# Nanobody substitutions at the surface of ribosomal protein uL30m

The target was large ribosomal subunit protein uL30m from Saccharomycetales, and the binder was a 118-residue nanobody.

Target sequence: MWYRVTQVRSTIGLPKKLRNTALAMGLKKRGNVVYQKVNAANAGQILTLKELVDVQLVDQALTREEERLLRRNPKGYSVEASA

Starting nanobody: QVQLQESGGGLVQAGGSLRLSCAGSGRTSSISRMAWFRQAPGKEREFVSSINPRDGSAVYRDSVKGRFTIARDNAANAVYLQMNSLKPEDTAVYYCAAYERRRNYIYWGQGTQVTVSS

Residues are numbered sequentially along each chain, rather than by an antibody scheme. All structures and affinity judgments here were computed, and none was tested by experiment.

The site had two parts. On the target's strands, Arg4, Thr6 and Gln56 met nanobody CDR3 residues 104 to 106. On a target helix and the loop before it, Gln60, Leu62, Glu66, Leu69, Leu70 and Arg71 met the nanobody's framework (Phe37, Gln39, Arg45, Phe47 and Trp108), together with Arg33 of CDR1 and Tyr99 and Ile106 of CDR3.

Each variant was made from, and compared with, the running best, initially the starting nanobody. Substitutions always refer to the nanobody.

## Variant 1: N104H + Y105M

In CDR3, Asn104 hydrogen-bonded to target Arg4 and Thr6, while Tyr105 lay against target Gln56. Predicted affinity was essentially unchanged, and the starting design was retained. His104 kept a backbone bond to Arg4 but traded the side-chain bonds for packing against target Thr6 and Val8. Met105 still covered Gln56.

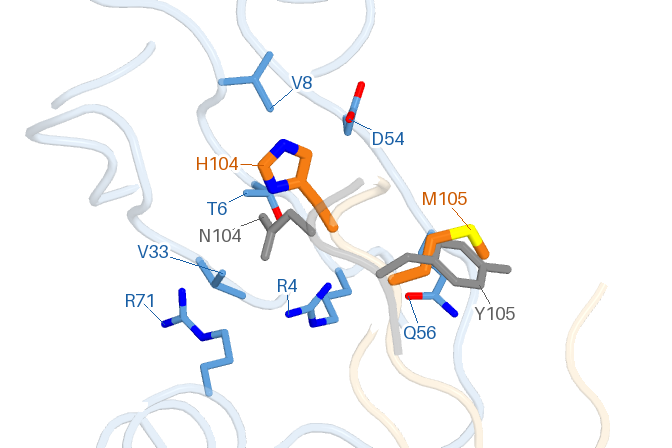
N104H + Y105M near target Arg4, Thr6, Val8 and Gln56, with old side chains in gray, new ones in orange and target residues in blue. Here and below, any dashes link polar atoms that lie close in one sampled model; the text counts only contacts that most of the models share.

## Variant 2: G56R + Y99E + R103H

Gly56 in CDR2 had no stable contact. In CDR3, Tyr99 rested on target Leu70 and Arg71, and Arg103 grazed target Asp54. The combination was expected to reduce affinity sharply and was discarded. No reliable binding arrangement emerged. Replacing an aromatic ring with a carboxylate beside a leucine may have been costly, but the three effects could not be separated.

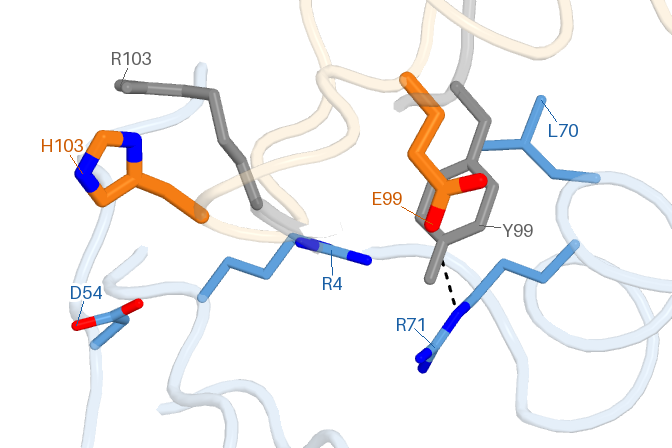
Y99E + R103H with target Arg4, Asp54, Leu70 and Arg71.

## Variant 3: E100D + N104H

Glu100 in CDR3 made no lasting contact, whereas Asn104 bonded to target Arg4 and Thr6. This pair was expected to enhance affinity and became the running best. His104 behaved as in variant 1, and Asp100 remained out of contact, so the contacts did not explain the gain.

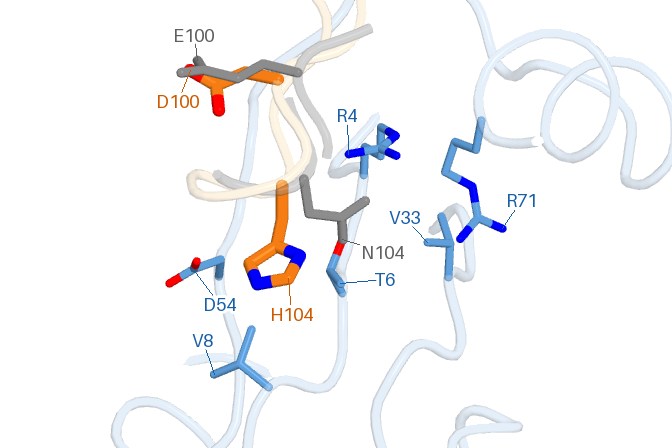
E100D + N104H with target Arg4, Thr6, Val8, Asp54 and Arg71.

## Variant 4: S57V + H104N + Y105R

Ser57 in CDR2 touched target Val79, His104 lay against target Thr6 and Val8, and Tyr105 covered target Gln56. Modelled affinity rose, and all three substitutions were carried forward.

Arg105 preserved the Gln56 contact and added a salt bridge to target Asp54. The restored Asn104 hydrogen-bonded to target Arg4, Thr6 and Asp54, while Val57 only skimmed the surface. Better polar pairing with the strands was the likely cause, although no substitution was isolated.

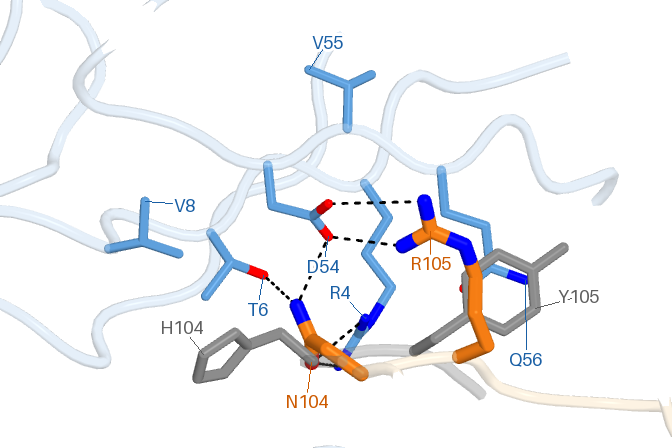
H104N + Y105R with target Arg4, Thr6, Asp54 and Gln56.

## Variant 5: D55S + A58G + N104L

In CDR2, Asp55 had no steady partner and Ala58 shared a backbone hydrogen bond with target Glu80. Asn104 bonded to target Arg4, Thr6 and Asp54. The variant was expected to reduce affinity and was dropped. Leu104 reached target Val8 but could make no side-chain hydrogen bonds, and Gly58 lost the Glu80 bond. Either loss may have contributed; Ser55 remained out of contact.

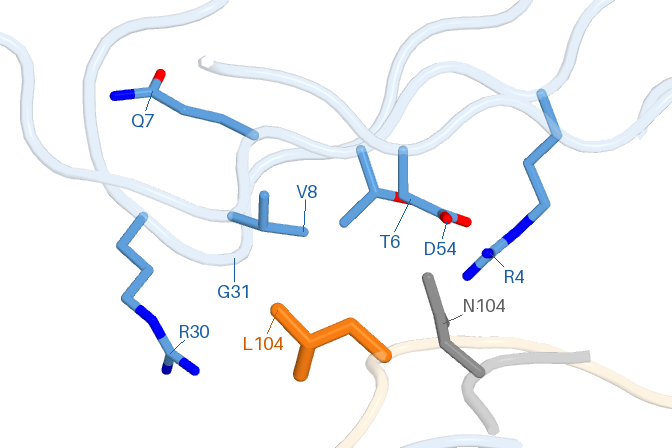
N104L with target Arg4, Thr6, Val8 and Asp54.

## Variant 6: A97L

Ala97, at the base of CDR3, had no consistent contact with the target. Leucine here was expected to enhance affinity, giving a new running best.

The longer side chain reached target Leu62 and Leu70, probably filling a hydrophobic space that a methyl group had left open. The nanobody also shifted: its Ile106 gained contacts with target Val58 and Leu62, and its Arg101 bonded to the backbone of target Arg71. CDR2 lost backbone bonds to target Glu80 and Ser82, evidently an affordable exchange.

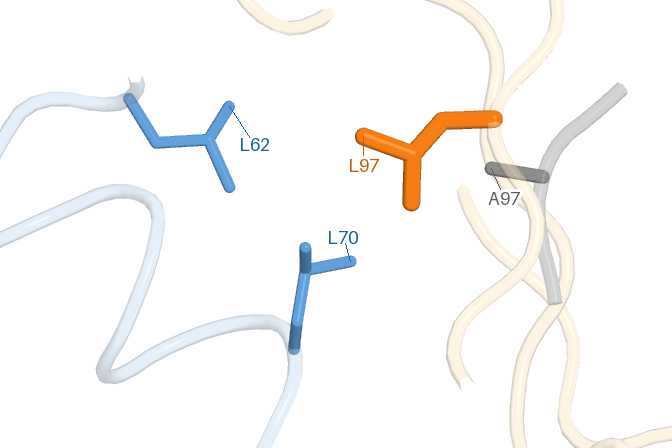
A97L with target Leu62 and Leu70.

## Variant 7: V57I + R105N

Val57 lightly touched target Pro74 and Tyr77, and Arg105 formed the salt bridge with target Asp54. Predicted affinity fell, so neither substitution was kept. Ile57 had no stable contact, while Asn105 still met target Gln56 but lacked the charge to pair with Asp54. The missing salt bridge was the more plausible cause.

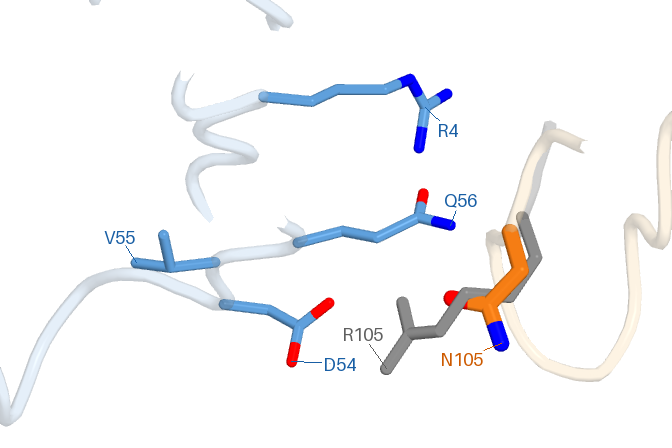
R105N with target Arg4, Asp54 and Gln56.

## Variant 8: R101K + N104Y

Arg101 in CDR3 bonded to the backbone of target Arg71, and Asn104 to target Arg4, Thr6 and Asp54. These substitutions were expected to reduce affinity and were rejected. Lys101 lost its contact, and Tyr104 exchanged side-chain hydrogen bonds for packing. The nanobody moved, breaking the salt bridge from its Arg45 to target Glu66 and separating its Leu97 from target Leu62. The cost may thus have spread beyond the substituted positions.

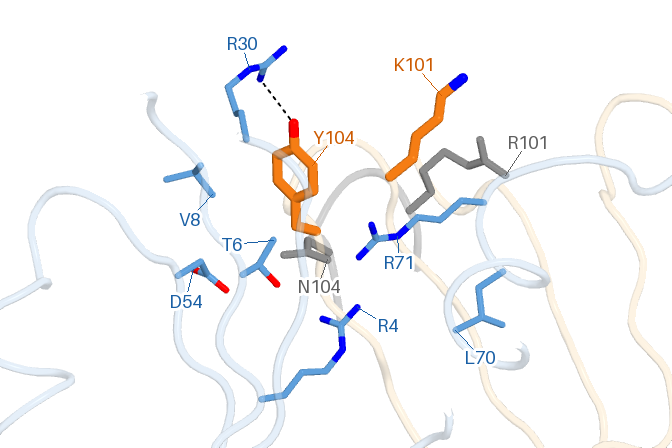
R101K + N104Y with target Arg4, Thr6, Val8, Asp54 and Arg71.

## Variant 9: R33S + A58G

Arg33 bonded to the backbone of target Leu70 and Arg72 and lay against Leu70 and Pro74. Ala58 brushed target Tyr77. Little change in affinity was predicted, and the running best stood. Gly58 made no contact, but Ser33 kept the Leu70 bond and nanobody Asn52 picked up Pro74, which may have compensated for the shorter side chain.

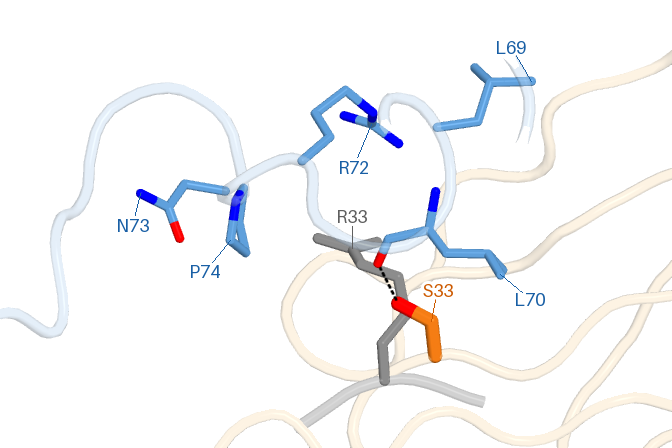
R33S with target Leu70, Arg72 and Pro74.

## Variant 10: A58I

Ala58 had only its marginal contact with target Tyr77. Isoleucine left predicted affinity about level and was not adopted. It formed a backbone hydrogen bond with target Glu80, suggesting that attachment at this edge of the site counted for little.

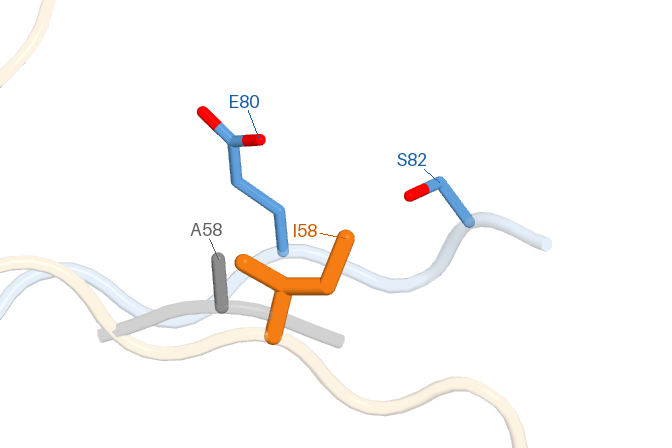
A58I with target Glu80 and Ser82.

## Variant 11: N104F

Asn104 linked target Arg4, Thr6 and Asp54 through hydrogen bonds. Phenylalanine was expected to reduce affinity greatly, and the running best was retained.

The ring met target Thr6, Val8 and Gly31, but only the backbone bond to Arg4 survived. As in variant 8, the nanobody shifted, parting its Arg45 from target Glu66 and its Leu97 from target Leu62. Nonpolar contact apparently could not replace the amide's bonds.

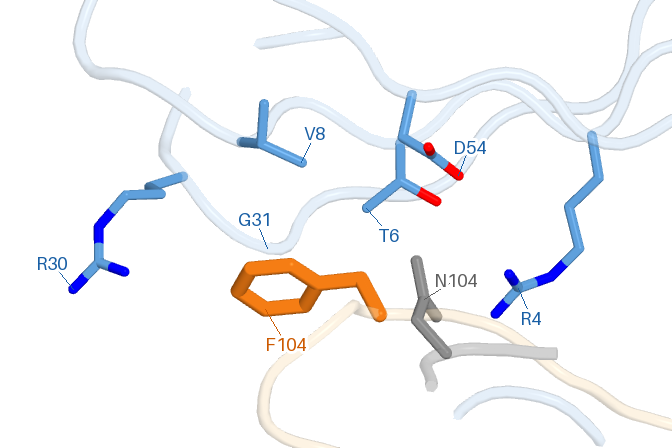
N104F with target Arg4, Thr6, Val8, Gly31 and Asp54.

## Variant 12: R33L + I106Y

Arg33 contacted target Leu70, Arg72 and Pro74. Ile106 nestled among target Arg4, Val58 and Leu62, with a backbone bond to target Gln56. Computed affinity declined, and the pair was set aside.

Leu33 touched only Leu70 and made no hydrogen bonds. Tyr106 added bonds to target Tyr35 and Gln60, but the nanobody shifted, and its Phe37 and Leu97 both lost Leu62. Crowding by the ring or the lost bonds at position 33 could have been responsible.

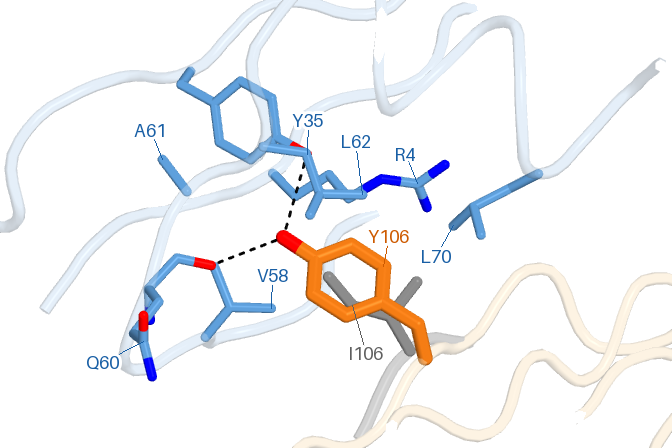
I106Y with target Arg4, Tyr35, Val58, Gln60, Leu62 and Leu70.

## Variant 13: A58T + R105L

Ala58 skimmed target Tyr77, while Arg105 paired with target Asp54 and lay along target Gln56. This variant was expected to reduce affinity and was not kept. Thr58 bonded to the backbone of target Glu80, and Leu105 preserved the Gln56 contact. However, both the salt bridge and the bond from nanobody Asn104 to Asp54 disappeared. As in variant 7, this pointed to the value of engaging that carboxylate.

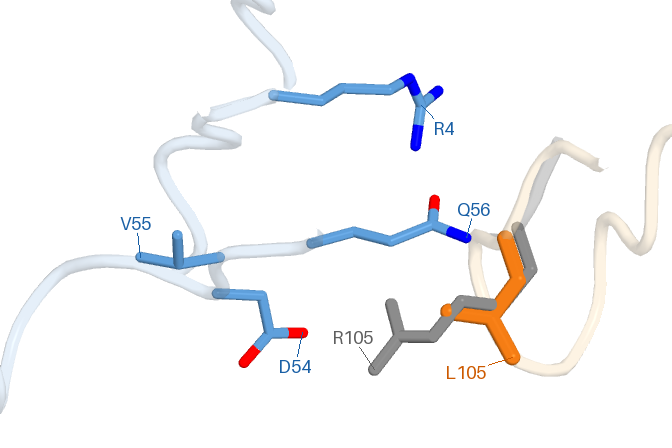
R105L with target Arg4, Asp54 and Gln56.

## Variant 14: L97F

Leu97 sat against target Leu62 and Leu70. Phenylalanine gave comparable predicted affinity, so leucine stayed. The ring reached both target leucines, although nanobody Tyr99 and Arg101 lost their contacts with target Arg71. The hydrophobic space seemed to accept extra bulk without rewarding it.

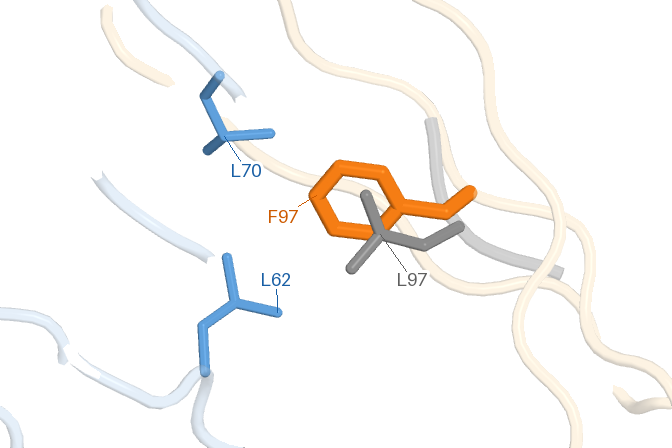
L97F with target Leu62 and Leu70.

## Variant 15: L97I

The same leucine, spanning target Leu62 and Leu70, was replaced by its β-branched isomer. No appreciable change in affinity was expected, and the running best remained. Ile97 touched only Leu70, and the nanobody shifted, regaining CDR2 backbone bonds to target Glu80 and Ser82. Hydrophobic bulk here appeared to matter more than exact shape.

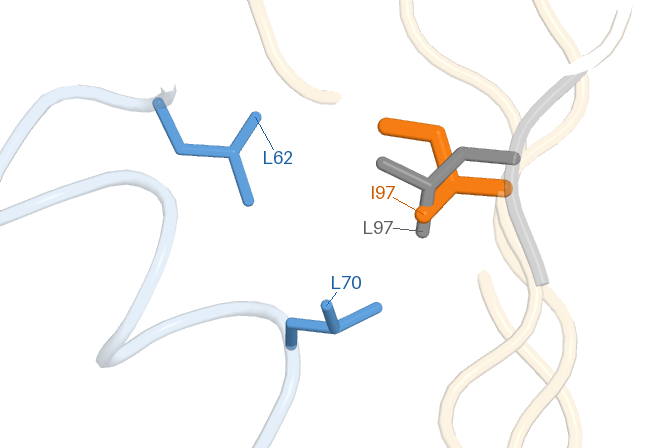
L97I with target Leu62 and Leu70.

## Variant 16: V59A

Val59 in CDR2 made glancing contact with target Pro74. Modelled affinity held steady with alanine, which was not carried forward. Ala59 brushed target Val79 instead, consistent with a peripheral position that had little to lose.

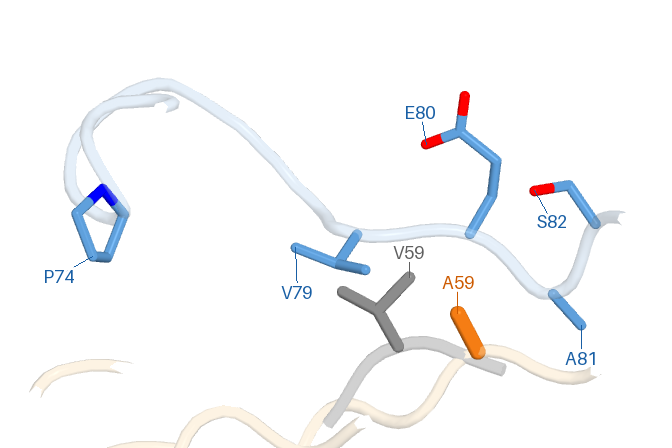
V59A with target Pro74, Val79 and Glu80.

## Variant 17: N104G

Asn104 bonded to target Arg4, Thr6 and Asp54. Removing its side chain was expected to reduce affinity severely, and the variant was rejected. Gly104 kept only the backbone bond to Arg4. The nanobody shifted, and its Arg45 lost the salt bridge to target Glu66. Since glycine and phenylalanine both fared poorly, missing polar bonds offered a better explanation than excess bulk alone.

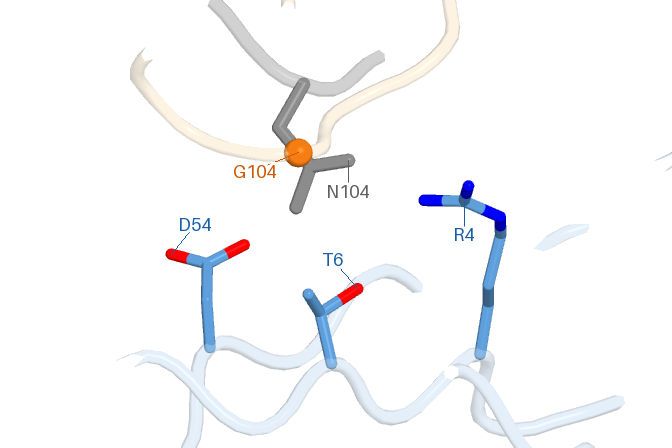
N104G with target Arg4, Thr6 and Asp54.

## The best design and what the target favored

Variant 6 was the best overall, differing from the start by S57V + A97L + E100D + Y105R. It was expected to enhance affinity substantially over the starting nanobody, although its modelled interface was only moderately certain.

Final nanobody: QVQLQESGGGLVQAGGSLRLSCAGSGRTSSISRMAWFRQAPGKEREFVSSINPRDGVAVYRDSVKGRFTIARDNAANAVYLQMNSLKPEDTAVYYCLAYDRRRNRIYWGQGTQVTVSS

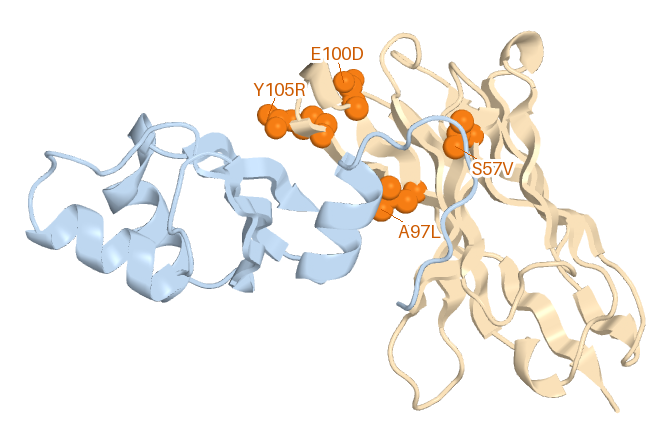
The final complex, with the target in pale blue, the nanobody in pale orange and side chains that differ from the start as orange spheres.

On the target's strands, the predictions favored polar complementarity. Nanobody position 104 was best served by asparagine, bonding to target Arg4, Thr6 and Asp54. Histidine was tolerated in early variants, but phenylalanine and glycine were strongly disfavored, and variants carrying leucine or tyrosine also fell back. Position 105 appeared to need arginine's positive charge opposite Asp54, although it was never changed alone.

Around target Leu62 and Leu70, the predictions favored a sizeable hydrophobic residue at nanobody position 97, where leucine, isoleucine and phenylalanine performed similarly. Nanobody Phe37, Tyr99, Ile106 and Trp108 completed this patch, with Arg45 pairing with target Glu66 and Arg101 bonding to the backbone of target Arg71. Nanobody position 33 accepted arginine or serine, both able to bond to the Leu70 backbone.

Substitutions at CDR2 positions 58 and 59 offered little on their own. On less direct evidence, the predictions argued against a carboxylate at position 99, a bulky ring at 106, and any change that gained peripheral contacts at the expense of the bonds to target Asp54.